Fitting a minibinder to a PIN domain-containing protein

How does a small helical protein hold on to a surface that mixes greasy side chains with charged ones? That is the problem at this site on a PIN domain-containing protein from Streptosporangiaceae. Leucine, valine, methionine and proline offer nonpolar surface, and glycines leave room for a partner to come close, but a glutamate and an arginine lie among them and are costly to bury without polar company. Every structure and outcome here expresses a computer model's view of the interface, and none is a laboratory measurement.

The target sequence is: MSVPDPVLGRGLVLDVSTVRLHLSGDVYTAAMIGAALEYERPLVIPALVLVQAYREAVPGPARMRLVGLVSVVTEPDLSDEVSRATARDIGTVCQLAGVEDLSIGHALWTALERRNQPDPLYDWAIVTEYPEVYRKVAPTVPTGWR

The 68-residue starting binder is: MKKKRKREKKRVEELSHEFLKENGDEYSDNIFDDMIDYLEEKGIKENKRLKYVADDVMFGHYEELEKQ

Here is the predicted structure of the unmutated complex.
Amino acid sequence: MSVPDPVLGRGLVLDVSTVRLHLSGDVYTAAMIGAALEYERPLVIPALVLVQAYREAVPGPARMRLVGLVSVVTEPDLSDEVSRATARDIGTVCQLAGVEDLSIGHALWTALERRNQPDPLYDWAIVTEYPEVYRKVAPTVPTGWR
Amino acid sequence: MKKKRKREKKRVEELSHEFLKENGDEYSDNIFDDMIDYLEEKGIKENKRLKYVADDVMFGHYEELEKQ
Repeated sequence: MSVPDPVLGRGLVLDVSTVRLHLSGDVYTAAMIGAALEYERPLVIPALVLVQAYREAVPGPARMRLVGLVSVVTEPDLSDEVSRATARDIGTVCQLAGVEDLSIGHALWTALERRNQPDPLYDWAIVTEYPEVYRKVAPTVPTGWR
Repeated sequence: MKKKRKREKKRVEELSHEFLKENGDEYSDNIFDDMIDYLEEKGIKENKRLKYVADDVMFGHYEELEKQ
């Protein structure tokens, strides 16, 4: 009757730790981003991750690398919108996760929101150096490798 | 299809190096956008994959300048 659901490919939410690695020239991170683009997998940088990244990327190669990264991530997830409802949800996630870093809360919220949409197209994951931070609050959300 | 993508990648790499040779002596907040405009002027129909190729060339260029 119904066709079995296909195995979903991953969409990738990049947290601030991953963006920092990319800006520093980490080869493994750069290869992962390149592979995602080659296979047309979505790449998302939450707005509060991006705010932190711009704050840290001084003028020079790091800032230029960030500009280049922003040009290839999947729209509309570069939205500068943090609505009242989104702000409440990010704050709630931070409270439940016991984290003060708003960028971590935004990354987790972004992955959860996309996974909870009806008929999701991707198995959304958070790419991070610190998977334990996310796993303690949302163990069903895949965390990326590195 | 794979051969076409390989030719496109090589062409973008060559044009990016050409642009940076003429314009890449100093840092500029606009340099990436200017390079992408140059590629478009040269007939490259851009997509995210080709932008990433150009970005990687640019990063290597400025990373090398930082060593000097």

The binder's third helix supplies most of the contacts, helped by the first two helices and the loop between them. Each candidate makes one or two replacements in the best binder so far, called the incumbent, and is compared with it.

What happens when Tyr52Phe and Phe59Tyr are made together in the third helix? The pair is predicted to weaken binding. Position 52 stays against the target's His22, Ile33, Gly34, Leu37 and Val72, but without its hydroxyl it only packs on Ala30, losing a hydrogen bond to that residue's backbone. The new hydroxyl at 59 bonds to the backbone of target Ser24. This candidate cannot show which replacement is responsible, and neither is kept.

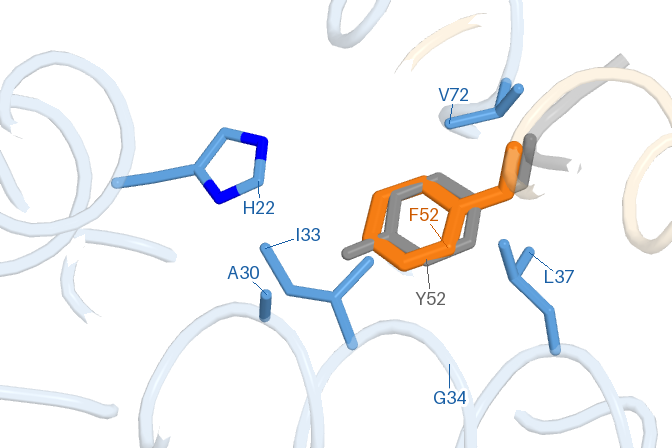
Tyr52Phe beside target His22, Ala30, Ile33, Gly34, Leu37 and Val72, with the old side chain gray, the new one orange and the target's residues blue. Here and below, any dashes link polar atoms that lie close in one sampled model; the description keeps to bonds found in a majority of the models.

How does Phe59Tyr fare alongside Lys51Ile, in the same helix? Predicted binding stays about the same. Lys51 only grazes the target's Ser71 and Val72, whereas isoleucine rests against Val72. Tyr59 covers target Gly25, Pro61 and Arg65 as phenylalanine does, this time without a hydrogen bond. The added nonpolar contact brings no net gain, and the starting binder remains the incumbent.

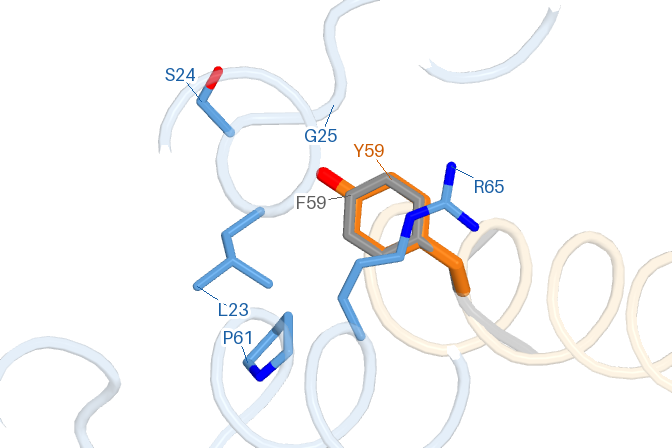
Phe59Tyr near target Ser24, Gly25, Pro61 and Arg65.

What about Tyr27Pro in the loop, with Asp56Asn in the third helix? This candidate is predicted to improve binding. Tyr27 lies across the target's Gly60, Pro61 and Met64, while proline reaches only Met64. At 56, a salt bridge to target Arg65 becomes a neutral hydrogen bond. Proline may stiffen the loop, and asparagine may sit more comfortably next to the binder's negative Asp55, but their effects cannot be separated. Both are carried forward.

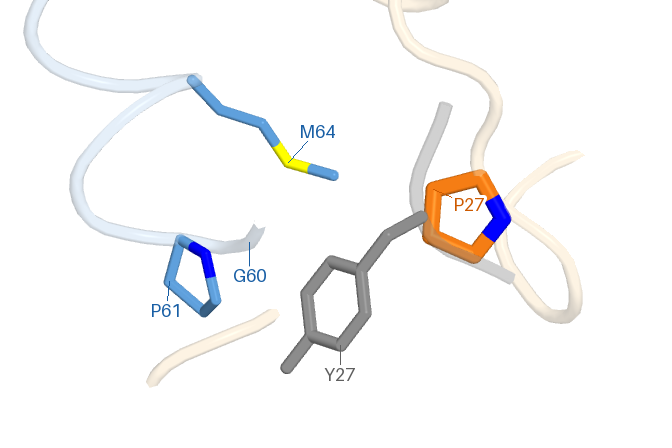
Tyr27Pro beside target Gly60, Pro61 and Met64.

What does Glu63Val do, late in the third helix? It is predicted to strengthen binding and joins the incumbent. The glutamate has no steady contact with the target, and valine just brushes target Pro61. So light a touch explains little, though trading an unused charge for a small nonpolar group may suit the edge of this patch.

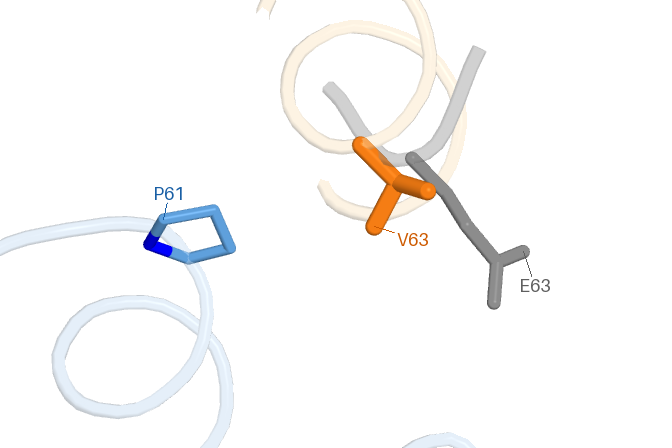
Glu63Val near target Pro61.

How does Glu66Gln, near the binder's end, compare? The replacement is predicted to impair binding severely, so Glu66 stays. Both side chains lie against target Pro61, and the contacts do not explain the loss. Since the two are nearly alike in shape, the negative charge may matter in some less direct way.

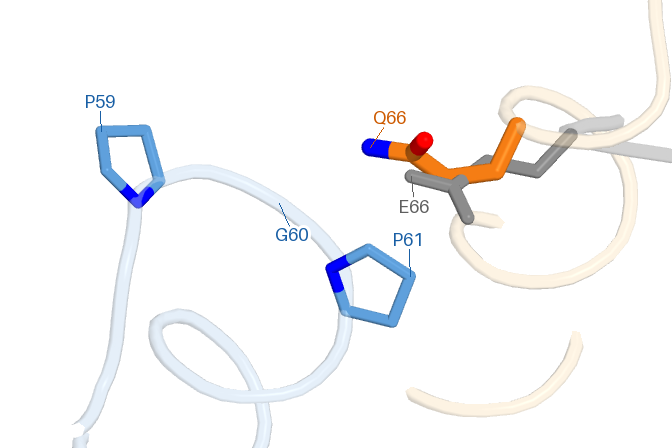
Glu66Gln beside target Pro59, Gly60 and Pro61.

What does Tyr52Phe do by itself? Binding is predicted to be essentially unchanged. The hydrogen bond to the backbone of target Ala30 disappears, while the ring keeps its place among the same neighbors, including Ile33, Leu37 and Val72. Nonpolar packing therefore seems to matter more here than the hydroxyl. The incumbent retains tyrosine.

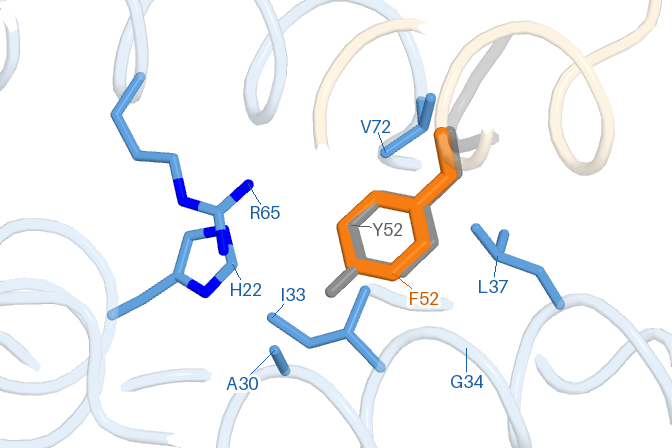
Tyr52Phe among target His22, Ala30, Ile33, Gly34, Leu37 and Val72.

And Tyr52Arg, at the same position? It is predicted to weaken binding greatly and is dropped. The model cannot place this candidate on the target with confidence, so there are no reliable new contacts to describe. A flexible, charged side chain is probably a poor substitute for a ring in the largely hydrophobic pocket around target Ile33, Leu37 and Val72.

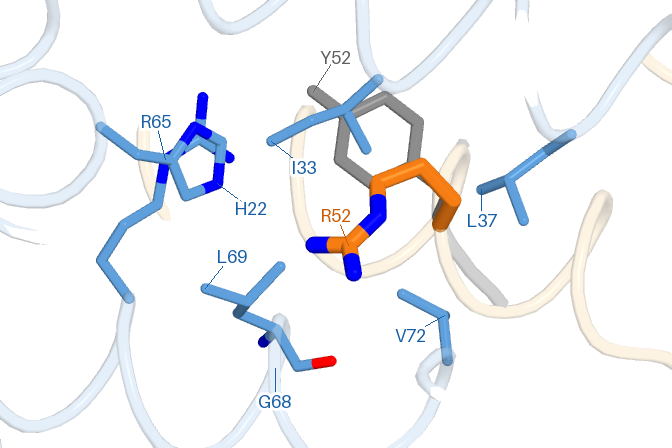
Tyr52Arg laid onto the earlier design's pose, near target His22, Ile33, Leu37, Arg65 and Val72.

What follows from Arg5Glu in the first helix and Phe32Ile in the second? Together they are predicted to impair binding sharply, and the binder's placement becomes uncertain. In the incumbent, Arg5 forms a salt bridge with target Glu38 and a hydrogen bond to its backbone, while Phe32 lies over target Gly68 and Ser71. Glutamate would face a like charge, and isoleucine lacks the ring's flat reach. Either could be the cause, and neither is kept.

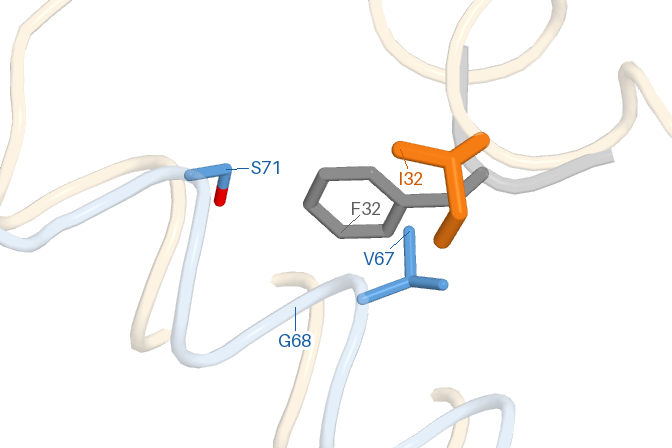
Phe32Ile laid onto the earlier design's pose, near target Val67, Gly68 and Ser71.

What comes of Lys48Arg in the third helix? Predicted binding hardly moves. Lysine leans on target Val72, and arginine keeps that contact, reaches target Leu37 and hydrogen-bonds to the Val72 backbone. Either long, positive side chain seems adequate here despite the difference in contacts, and Lys48 remains.

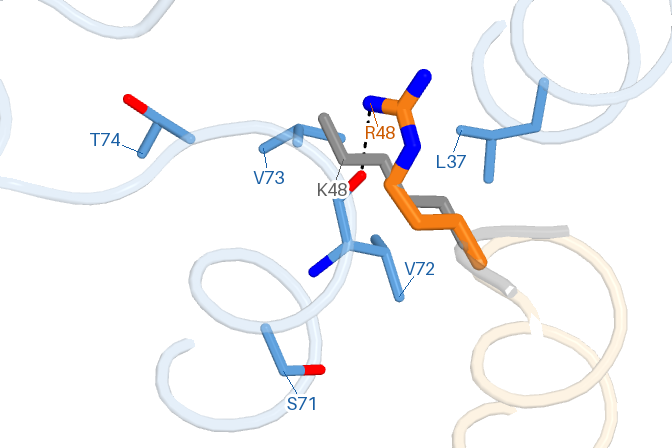
Lys48Arg beside target Leu37, Ser71, Val72 and Val73.

How does Ser28His in the loop turn out? The change is predicted to improve binding and is adopted. Serine makes no lasting contact, and histidine only skims target Met64. Elsewhere, however, binder Asp29 gains a salt bridge with target Arg63, and binder Met58 settles against target Met64. The benefit may be indirect, arising from how the loop and its neighbors sit.

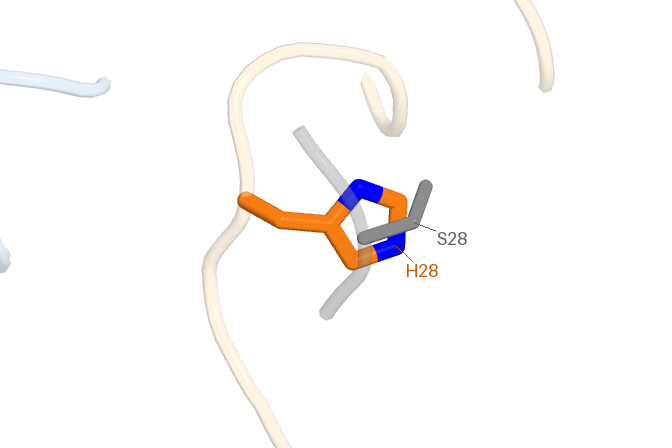
Ser28His, with the old binder laid onto the new pose and no target residue close enough to be drawn.

What if Pro27Phe is combined with Tyr52Phe? Binding is predicted to weaken, and the incumbent stands. Phe27 meets target Met64 just as proline does. Phe52 loses the hydrogen bond to target Ala30 and the contact with target Val72, and binder Asp29 loses its salt bridge. Because Tyr52Phe alone was neutral earlier, suspicion falls on the loop replacement, although that is not tested separately.

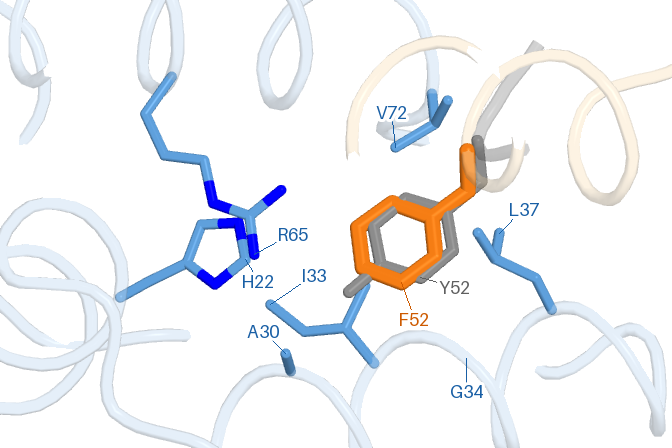
Tyr52Phe with target His22, Ala30, Ile33, Gly34, Leu37 and Val72.

Where does Asp29Met, also in the loop, lead? It is predicted to impair binding and is set aside. Aspartate pairs with target Arg63, whereas methionine finds no steady partner. Binder Met58 also leaves target Met64, although binder Arg5 and Phe32 gain packing on target Glu38 and Val67, respectively. Exchanging a paired charge for an idle greasy side chain plausibly contributes to the loss.

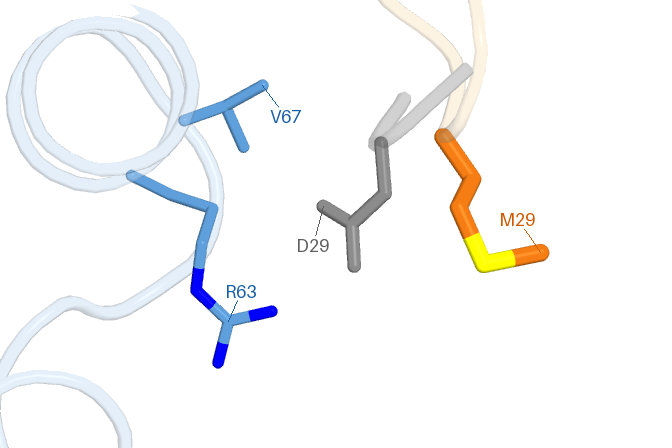
Asp29Met near target Arg63 and Val67.

What is the effect of Phe32Leu in the second helix? No real change in binding is predicted. Leucine makes only glancing contact with target Gly68 and Ser71, where the ring lies snugly. The salt bridge from binder Asp29 goes too, but binder Arg5 adds packing and a backbone hydrogen bond at target Glu38, which may compensate. Phe32 stays.

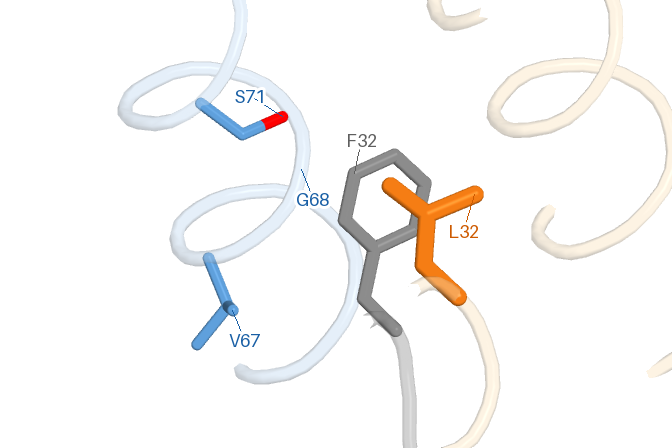
Phe32Leu beside target Val67, Gly68 and Ser71.

How do Arg5Lys and Tyr52Phe behave as a pair? They leave predicted binding roughly level, and neither is adopted. Lysine preserves the salt bridge to target Glu38, suggesting that either positive residue can serve at position 5. Phe52 again fills its pocket while giving up the hydrogen bond to target Ala30.

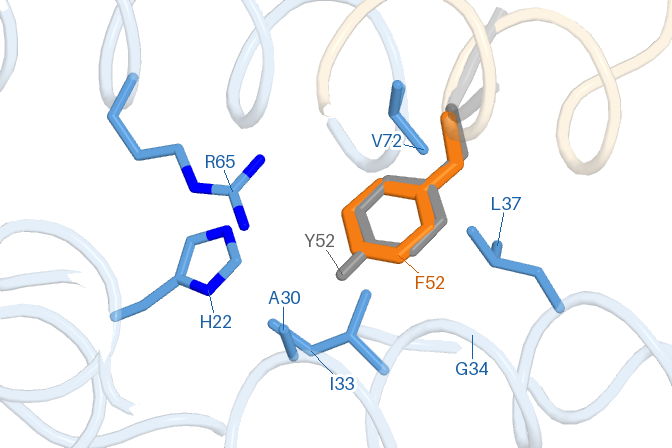
Tyr52Phe surrounded by target His22, Ala30, Ile33, Gly34, Leu37 and Val72.

What does Tyr62Met bring to the third helix? It is predicted to strengthen binding, making this candidate the incumbent. Tyrosine rests on target Pro61 and Met64, and methionine extends that contact to Gly60, perhaps because a flexible chain follows the surface better. Binder Phe32 trades target Ser71 for Val67, and binder Arg5 engages target Glu38 more fully. Meanwhile binder Pro27 leaves target Met64 and binder Asp29 loses its salt bridge, so that bridge appears dispensable in this arrangement.

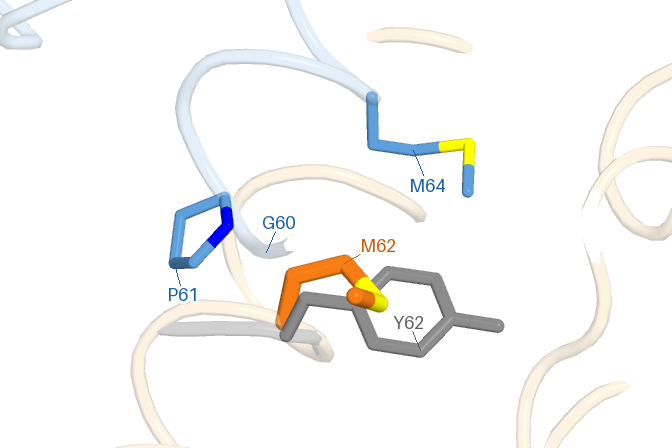
Tyr62Met beside target Gly60, Pro61 and Met64.

How does Phe59Tyr do alone? Binding is predicted to hold steady. The ring still covers target Gly25, Pro61 and Arg65, and the hydroxyl adds a hydrogen bond to the Gly25 backbone, while binder Tyr52 loses its packing on target Ala30. The new bond may only repay the cost of taking the hydroxyl out of water. Phe59 is retained.

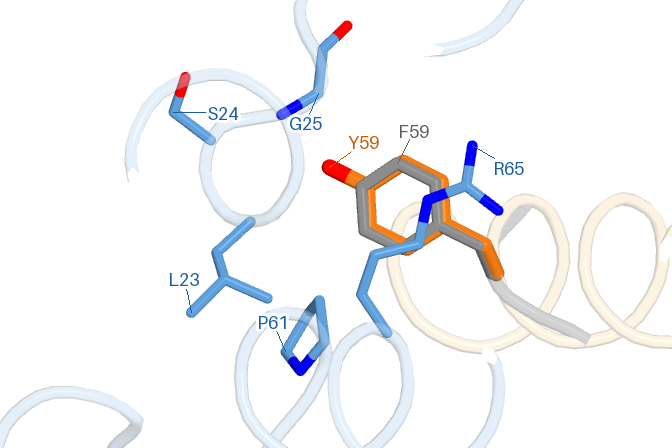
Phe59Tyr near target Ser24, Gly25, Pro61 and Arg65.

What does Phe32Leu do in the present incumbent? This time it is predicted to weaken binding substantially, and it is not kept. The ring now sits on target Val67 and Gly68, whereas leucine merely grazes Gly68 and Ser71. Binder Val63 also loses touch with target Pro61. The binder may have come to rely more on Phe32 since taking up Met62, a reminder that tolerance in one design need not carry over to another.

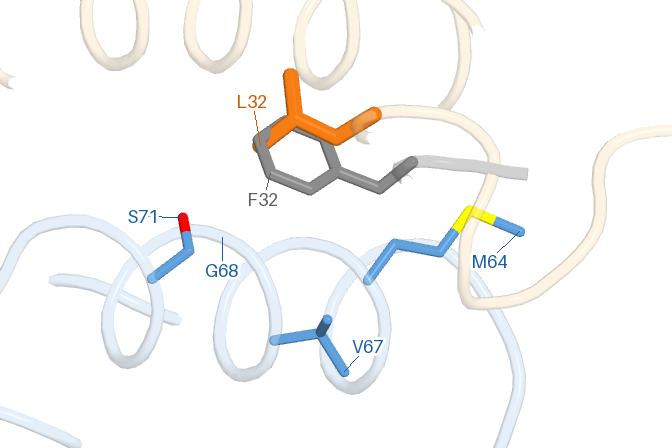
Phe32Leu near target Met64, Val67, Gly68 and Ser71.

And how does Tyr52Phe fare in this same incumbent? Predicted binding is much as before. The hydrogen bond to target Ala30 is lost and all the packing survives, again suggesting that the ring does most of the work. Tyr52 stays.

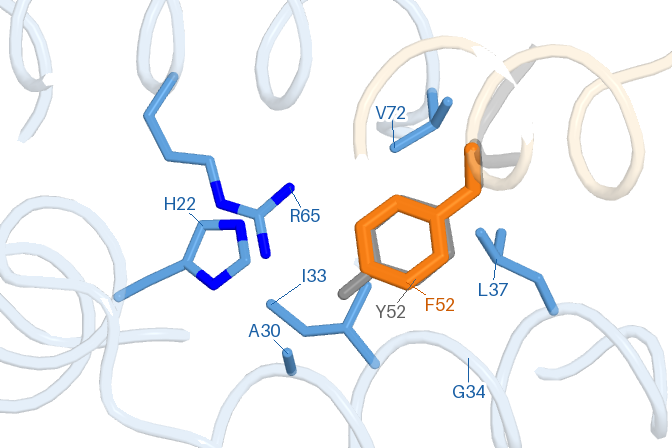
Tyr52Phe against target His22, Ala30, Ile33, Gly34, Leu37 and Val72.

The best design overall carries Tyr27Pro, Ser28His, Asp56Asn, Tyr62Met and Glu63Val. It is predicted to bind far better than the starting binder, and its interface is modelled with confidence.

Its sequence is: MKKKRKREKKRVEELSHEFLKENGDEPHDNIFDDMIDYLEEKGIKENKRLKYVADNVMFGHMVELEKQ

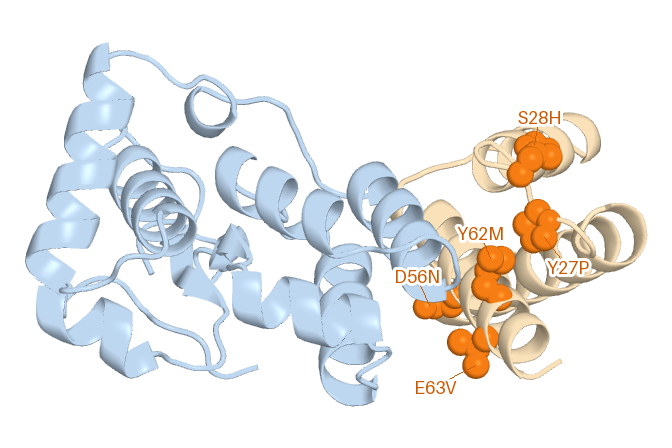
The whole final complex, with the target pale blue, the binder pale orange and the side chains that differ from the start as orange spheres.

What, then, does this target want from a binder? The predictions favor an aromatic ring at binder position 52, in the pocket formed by target His22, Ala30, Ile33, Gly34, Leu37 and Val72, and another at 59, over target Gly25, Pro61 and Arg65. A hydroxyl on either ring makes little difference when changed alone. Phenylalanine is the safest choice at 32, against target Val67 and Gly68. The target's patch around Gly60, Pro61 and Met64 suits nonpolar side chains, supplied by binder Ile31, Met58, Met62 and Val63, with proline and histidine favored nearby at loop positions 27 and 28.

Around this packing, the favored design meets target Glu38 with positive residues at 5 and 49, target Arg65 with Asp55 and neutral Asn56, and target Val72 with lysine at 48, where arginine also serves. Several of these, including Ile31, Arg49, Asp55 and Met58, are supported by modelled contacts alone. The predictions argue against arginine at 52, methionine at 29, glutamine at 66 and leucine at 32 once Met62 is present. They also disfavor the pairs Arg5Glu with Phe32Ile, and Tyr52Phe with either Phe59Tyr or Pro27Phe.